Designing a minibinder against a DUF7674 protein from Sphingobacterium

The target is a DUF7674 domain-containing protein from Sphingobacterium, and the sequence here may be just one domain of it. The site is a mostly helical surface, mixing aromatic, polar and charged side chains, that extends to the C-terminal tail. The binder is a helical miniprotein of 94 residues.

Target sequence: MMNIKQAQEIIVSVIPSVQTEILRPENVGNPLTIIRILTAYIEKMIAQACEDELGKALHLMEYMHEKGEWRLQNAVENIFVFSLDSILNACPESRRGQVTGKIPIGIYTAYVNQIYRSGS

Starting binder: NGFELLSKKEKEFIETFVDTKDYLRDQAIKAAKSDKPADKIRHKRLIKQARKSIKKFDKRAEEKKDEYSDLALKLYLEARKEKIKELKKAEKLV

Folding the sequences together gives this model.
Amino acid sequence: MMNIKQAQEIIVSVIPSVQTEILRPENVGNPLTIIRILTAYIEKMIAQACEDELGKALHLMEYMHEKGEWRLQNAVENIFVFSLDSILNACPESRRGQVTGKIPIGIYTAYVNQIYRSGS
Amino acid sequence: NGFELLSKKEKEFIETFVDTKDYLRDQAIKAAKSDKPADKIRHKRLIKQARKSIKKFDKRAEEKKDEYSDLALKLYLEARKEKIKELKKAEKLV
Repeated sequence: MMNIKQAQEIIVSVIPSVQTEILRPENVGNPLTIIRILTAYIEKMIAQACEDELGKALHLMEYMHEKGEWRLQNAVENIFVFSLDSILNACPESRRGQVTGKIPIGIYTAYVNQIYRSGS
Repeated sequence: NGFELLSKKEKEFIETFVDTKDYLRDQAIKAAKSDKPADKIRHKRLIKQARKSIKKFDKRAEEKKDEYSDLALKLYLEARKEKIKELKKAEKLV
């Protein structure tokens, strides 16, 4: 089970460009701010069509959702997973299928459950 | 109110609850202020998710009731009451 410190270390290792923001004192040890930062990075990688970096960041979200401690799983579900609807709607229609296809299965299952529990 | 007397794990539980609800409420308010029709649907879904999230935190508090002090459980219930009031206000914006 991955704690918050381990998650921060892994994110910085895989995505060095977010190191300064992740390691700011107000963000250290805070799972919600960490996931907000990674969510913003994913949005940027989609906008810039950085497919390899997008894939790495999505894999990190899946890993934290699967192996993270409860607080980290809570942040992934309420910040990133819930943001997917807005993220995909902002994505150009021609690229939306490709981006959807990169979403790991555990994340996508959580996303679908959030949508269809509203009974639509 | 004695929050500083809580253990690290008790503080983390309450802080995670407050931070999660503040995030979802802020997103719901942003969606309610939007002119986009899709954001009105998003507002409704954000309110529903916040309520579902409260149920998950309640379940965790019950699972931890033998580990958490009575003070921690009381302070959680006070924060919960405050966040429910805030959520009702955000819901009425639409």

All structures here are predicted, and each effect on binding is a computed judgment of the modelled interface, with nothing measured.

At the start, the binder's first helix lays F13 against target W70, E12 against target R71, T20 against target N74 and N78, and Y23 against target R36 and I79. Its second helix brings R45, L46 and Q49 to target F82, K56 to target E77, and F57 and R60 to target W70. Substitutions are always in the binder, and each variant is compared with the template, meaning the best design so far.

With K52L, the binder is predicted to bind the target much more tightly. The lysine, in the second helix, sits close to target R117, putting like charges together. Leucine only grazes that arginine, so the gain probably comes from relieving repulsion more than from new packing. K52L goes into the template.

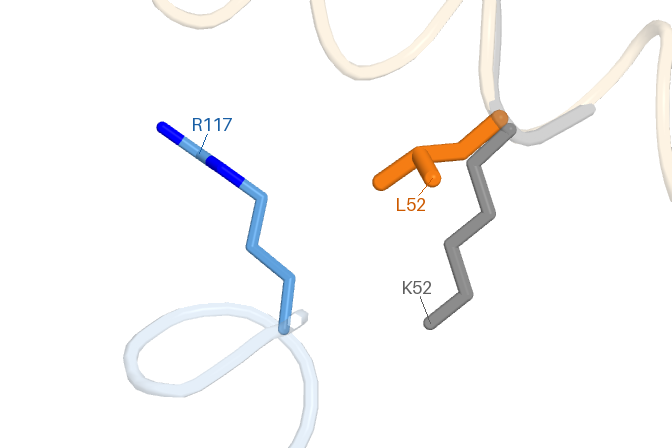
K52L beside target R117, with the old side chain in gray, the new one in orange and target residues in blue. These views use one predicted model apiece and draw its polar contacts as dashes; a bond that most other predictions lack is treated as absent in the text.

F57M is classed as strongly affinity-reducing in the prediction. The phenylalanine, further along the second helix, rests against target W70 and N74, while methionine keeps only W70. A flat, rigid ring presumably fills this spot better than a flexible chain. Added contact between binder K48 and target S118 does not make up for it, and F57 stays.

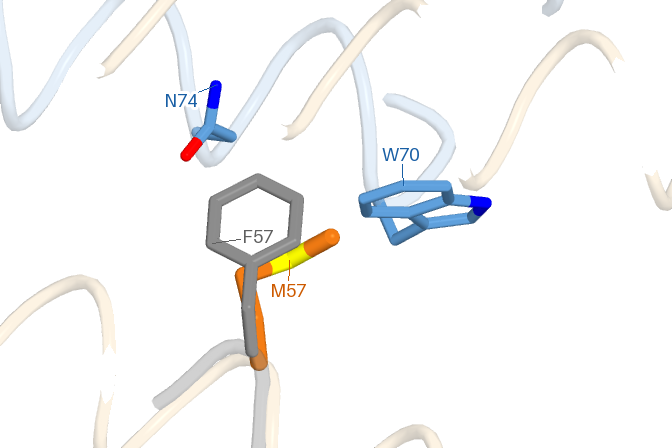
F57M with target W70 and N74.

It would seem from the model that R42E leaves affinity lower. This second-helix arginine only brushes target F82, S83, D85 and S86, and glutamate retains just a light touch on S86. Nearby, binder R45 loses its salt bridge to target D85, and both R45 and L46 stop packing against target F82. An acid near D85 plausibly unsettles this patch, so R42 is kept.

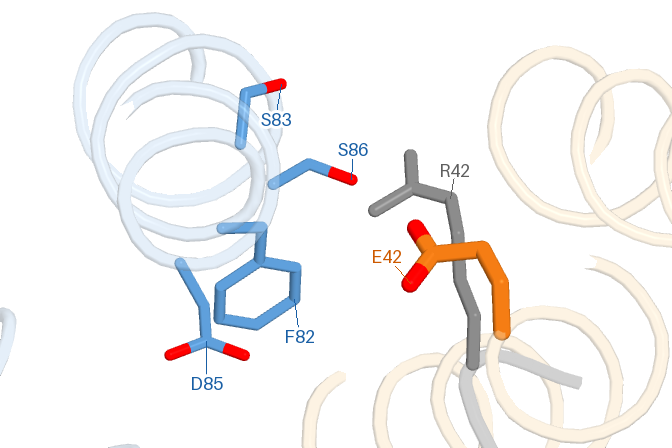
R42E with target F82, S83, D85 and S86.

Q49R with K89E leaves the binder's predicted hold tighter than the template's. In the second helix, arginine preserves the glutamine's hydrogen bond to target N78 and its packing on F82, and also reaches target Q114. Position 89, in the third helix, has no lasting target contact as either residue. The longer reach at 49 is the more obvious explanation, but neither substitution is tested alone. Both carry forward.

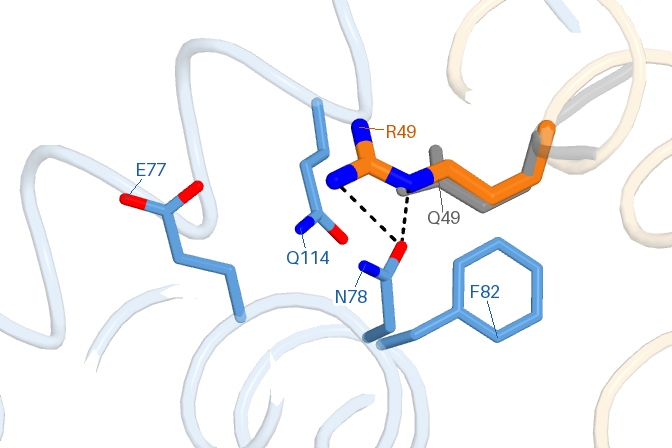
Q49R with target E77, N78, F82 and Q114.

E12K with R45Q is expected to strongly disfavor complex formation. In the template, binder E12 forms a salt bridge with target R71, while R45 pairs with target D85 and lies against F82. The variant cannot be placed reliably on the target, so its contacts are unknown. Reversing one charge and neutralizing the other would remove both pairings, though their shares of the loss cannot be separated. The template stands.

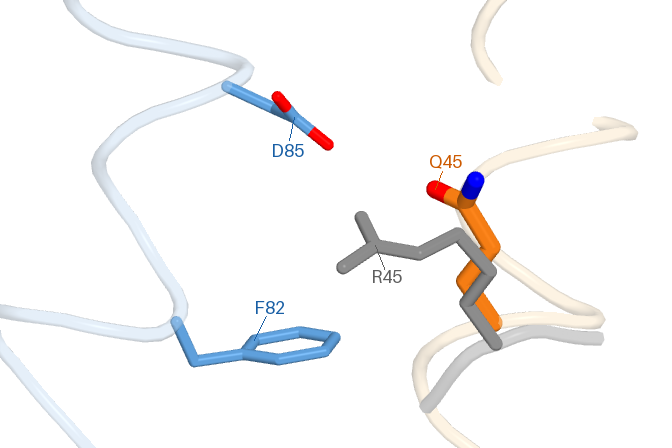
R45Q with target F82 and D85.

With D19V, the binder appears in the model to bind far less tightly. The aspartate, in the first helix, lies against target L32, and a hydrophobic replacement might seem a natural partner for leucine. Yet no dependable binding arrangement emerges. That modest contact does not explain so large a loss, and D19 stays.

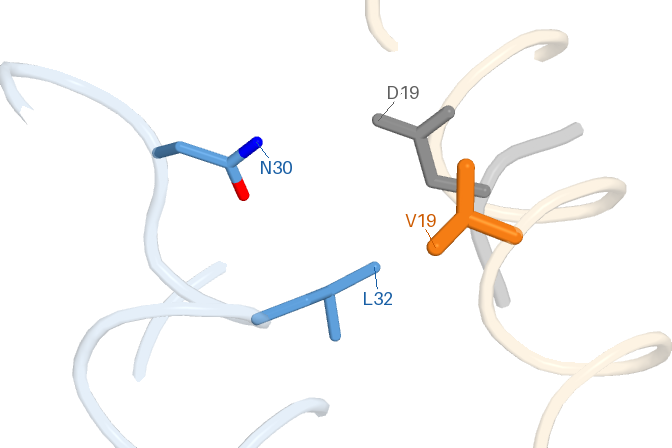
D19V with target N30 and L32.

The combination of F13L, Y23L and R42H is predicted to be strongly affinity-reducing. In the template, F13 meets target W70, Y23 lies against target R36 and I79, and R42 now forms a salt bridge with target D85. The variant's placement is uncertain. Shrinking both aromatics and replacing arginine with a shorter, mostly neutral histidine could each contribute. None is kept.

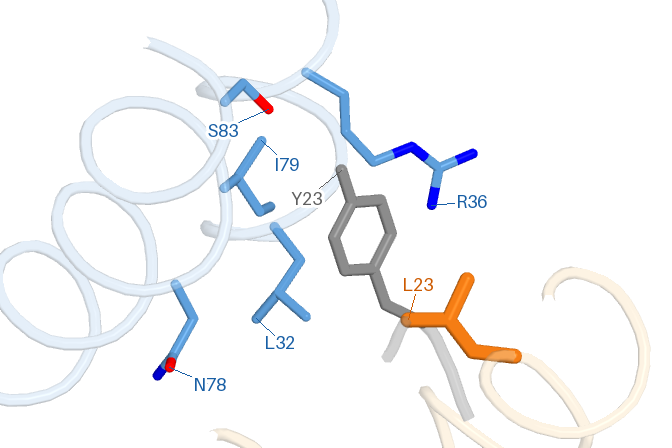
Y23L, with the variant laid onto the earlier design's pose, near target L32, R36, N78, I79 and S83.

The prediction suggests that L24Q leaves affinity higher. This first-helix leucine hardly reaches target N78. Glutamine hydrogen-bonds to both the side chain and backbone of N78 and also packs against target F82, so its amide seems to satisfy polar groups that leucine cannot. Neighbors adjust too: binder Y23 gains a hydrogen bond to target S83, and R49 trades its bond to N78 for one to the backbone of target V81. Q24 joins the template.

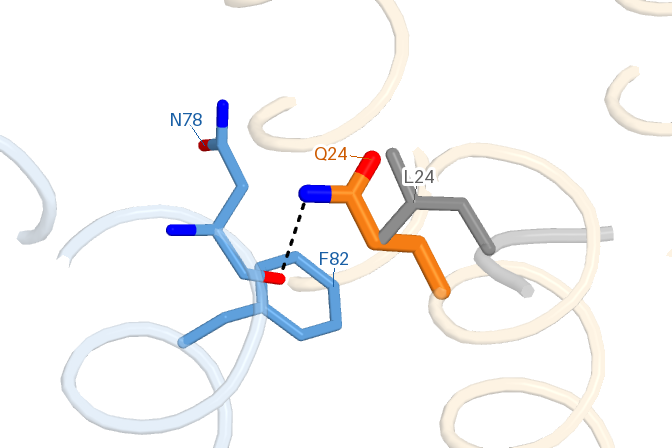
L24Q with target N78 and F82.

D19P leaves the modelled hold on the target much looser. Proline presses against target L32, which the aspartate now only skims, but the binder shifts position and its R42 stops packing against target S86. Proline lacks a backbone NH and may distort the first helix. Since valine also fares badly, the aspartate itself may matter in a way its contacts do not show. It is retained.

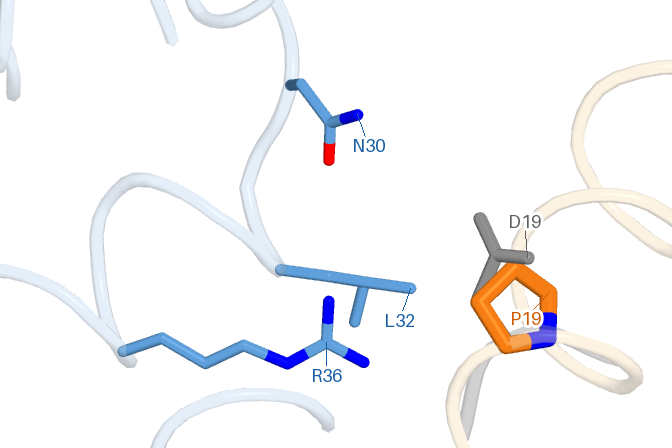
D19P with target N30, L32 and R36.

S53E likely disfavors complex formation, according to the prediction. The small serine in the second helix makes only slight contact with target N78. Glutamate reaches target Q114 and forms a salt bridge with R117, but it also comes close to target E77. That repulsion may outweigh the new pairing, a reminder to check every charge around a position. S53 remains.

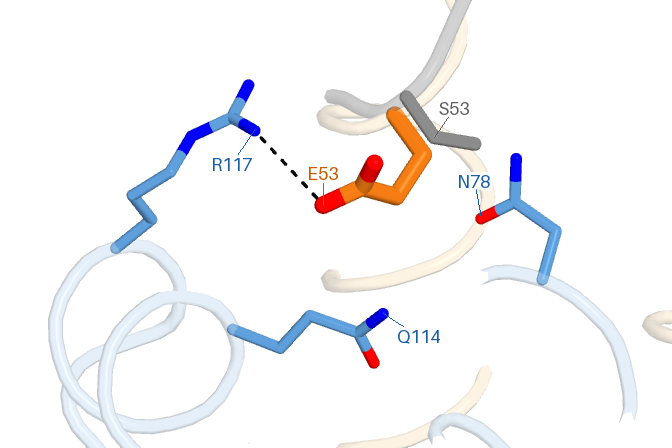
S53E with target N78, Q114 and R117.

With Q24L and R60M, the binder is computed to bind much less tightly. Going back to leucine gives up the hydrogen bonds to target N78 and the packing on F82. At 60, in the second helix, methionine still lies against target W70, but has no positive charge to offer the aromatic ring. Binder R49 also loses hydrogen bonds to target V81, F82 and Q114 while regaining N78. Both substitutions may cost something, and neither is adopted.

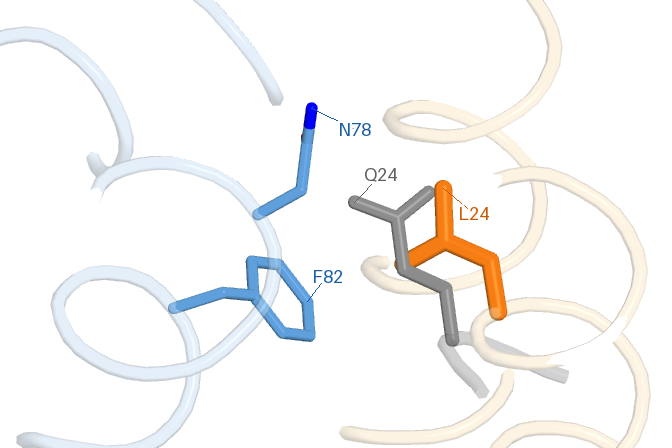
Q24L with target N78 and F82.

Q24L paired with S53T comes out roughly affinity-neutral in the prediction. Leucine again loses the glutamine's contacts, but threonine hydrogen-bonds to target N78, which the serine hardly reaches. One reading is that N78 can take a polar partner from either binder helix, so the effects offset. The comparison also casts suspicion on R60M in the previous variant, without isolating it. The template is unchanged.

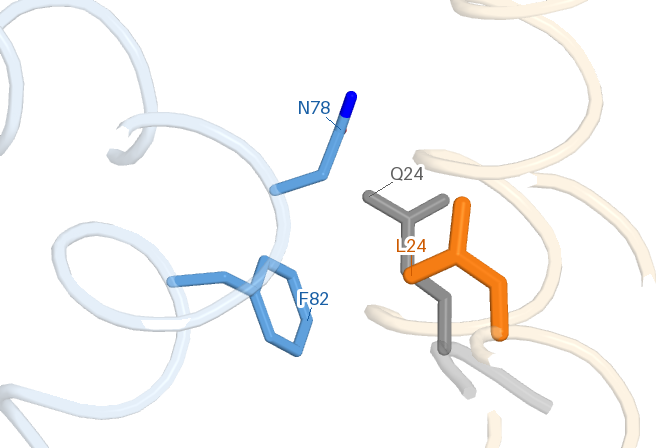
Q24L beside target N78 and F82.

It would seem that E10D, K21L and L46W together leave predicted affinity higher. Positions 10 and 21, in the first helix, have no persistent target contact before or after. In the second helix, L46 packs only against target F82, whereas tryptophan also covers S86 and hydrogen-bonds to the F82 backbone. Binder S53 now bonds to target N78, and R49 exchanges its bonds to the target V81 and F82 backbone for one to S120. The large ring with its NH donor is a plausible source of the gain, though it is not tested alone. All three enter the template.

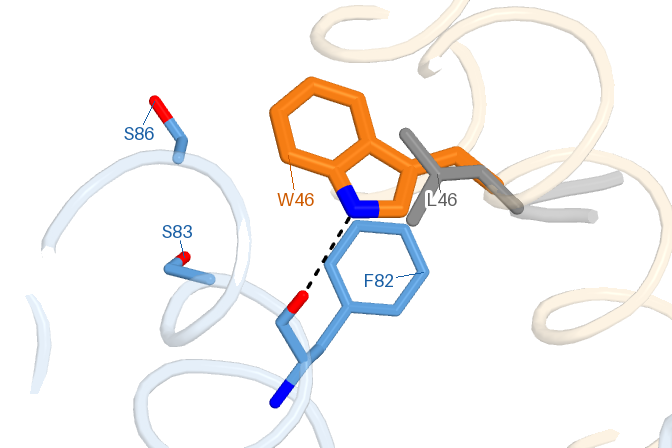
L46W with target F82, S83 and S86.

R49N with F57S leaves the predicted hold far looser than the template's. R49 by now packs against target F82, forms a salt bridge with D85 and hydrogen-bonds to S120, and the shorter, neutral asparagine keeps only the packing. Serine at 57 has no stable contact where phenylalanine meets target W70 and N74, and binder F13 loses W70 as well. Both ends of the interface seem to suffer, and the variant is set aside.

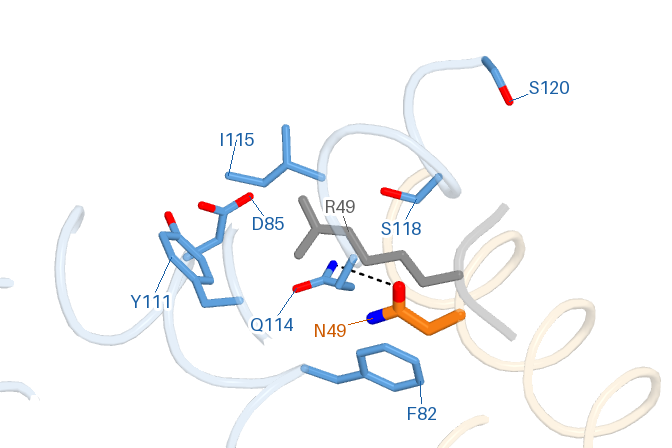
R49N with target F82, D85, Y111, Q114, I115, S118 and S120.

E12K, R45E and R60K together are predicted to strongly disfavor complex formation. In the template, E12 pairs with target R71, R45 now rests against target S120, and R60 lies on target W70. No trustworthy complex is obtained for the variant. The charge reversals are natural suspects, and lysine also lacks arginine's flat group for stacking on tryptophan, but the causes cannot be separated. None carries forward.

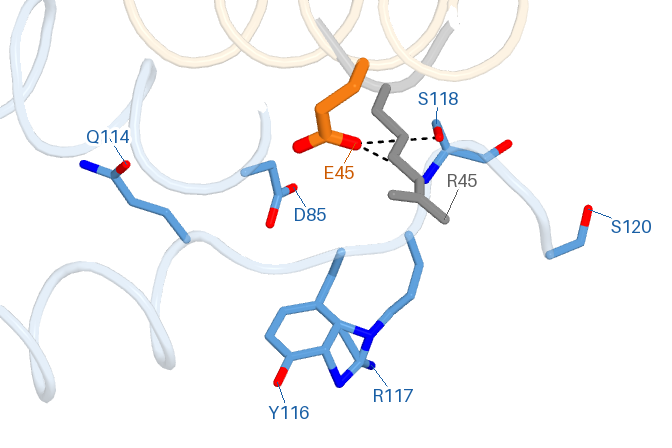
R45E with target D85, Q114, Y116, R117, S118 and S120.

With E12R, R42G and L52Q, the binder again appears in the model to bind far less tightly. The residues replaced meet target R71 (from 12), D85 and S86 (from 42), and Q114, R117 and S118 (from 52). The variant has no reliable placement. Arginine at 12 would face another arginine, glycine removes a side chain and tends to weaken helices, and glutamine makes 52 polar. Any could contribute, and the template stays.

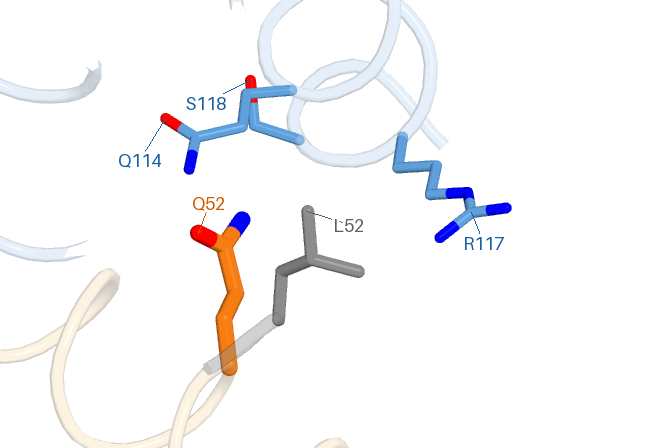
L52Q with target Q114, R117 and S118.

R45E on its own is classed as strongly affinity-reducing by the prediction. The arginine packs against target S120, while glutamate finds no lasting partner. Binder Y23 loses its hydrogen bond to target S83, Q27 its packing on target F82, and W46 its bond to the F82 backbone. Negative charge may be unwelcome near target D85 and the end of the target chain. This substitution could by itself account for much of the loss in the earlier variant containing it. R45 is kept.

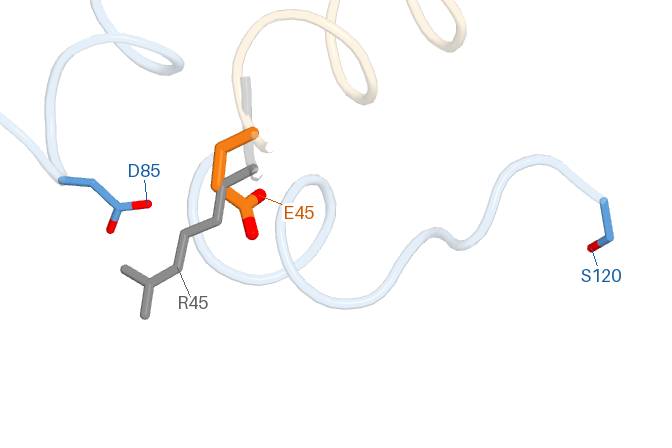
R45E with target D85 and S120.

The best design overall carries E10D, K21L, L24Q, L46W, Q49R, K52L and K89E. It is predicted to bind much better than the starting binder, with a confidently modelled interface.

Final binder: NGFELLSKKDKEFIETFVDTLDYQRDQAIKAAKSDKPADKIRHKRWIKRARLSIKKFDKRAEEKKDEYSDLALKLYLEARKEKIKELKEAEKLV

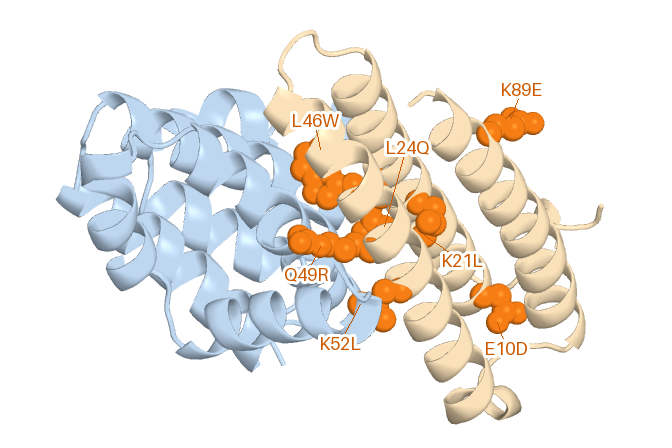
The whole final complex, with the target in pale blue, the binder in pale orange and side chains that differ from the start as orange spheres.

Around target W70, the predictions favor an aromatic ring at binder position 57, accompanied by F13 and R60, and an acid at 12 facing target R71. The evidence for F57 is direct, while that for the others comes from combined substitutions. In the middle of the site, target N78 suits neutral hydrogen-bonding partners, above all Q24, with T20 and S53 alongside. Binder Y23 covers target R36 and I79, and K56 pairs with target E77.

Around target F82, D85 and the tail, the favored arrangement is a large aromatic at 46 and arginines at 42, 45 and 49, although W46 and R49 both arrive with other substitutions. Position 52, next to target R117, does much better as leucine than as lysine.

The predictions argue against acids at 42, 45 and 53, positive charge at 52 and probably 12, and giving up the ring at 57. They also favor leaving D19 alone, since both valine and proline fare badly there despite how little of the target the aspartate touches.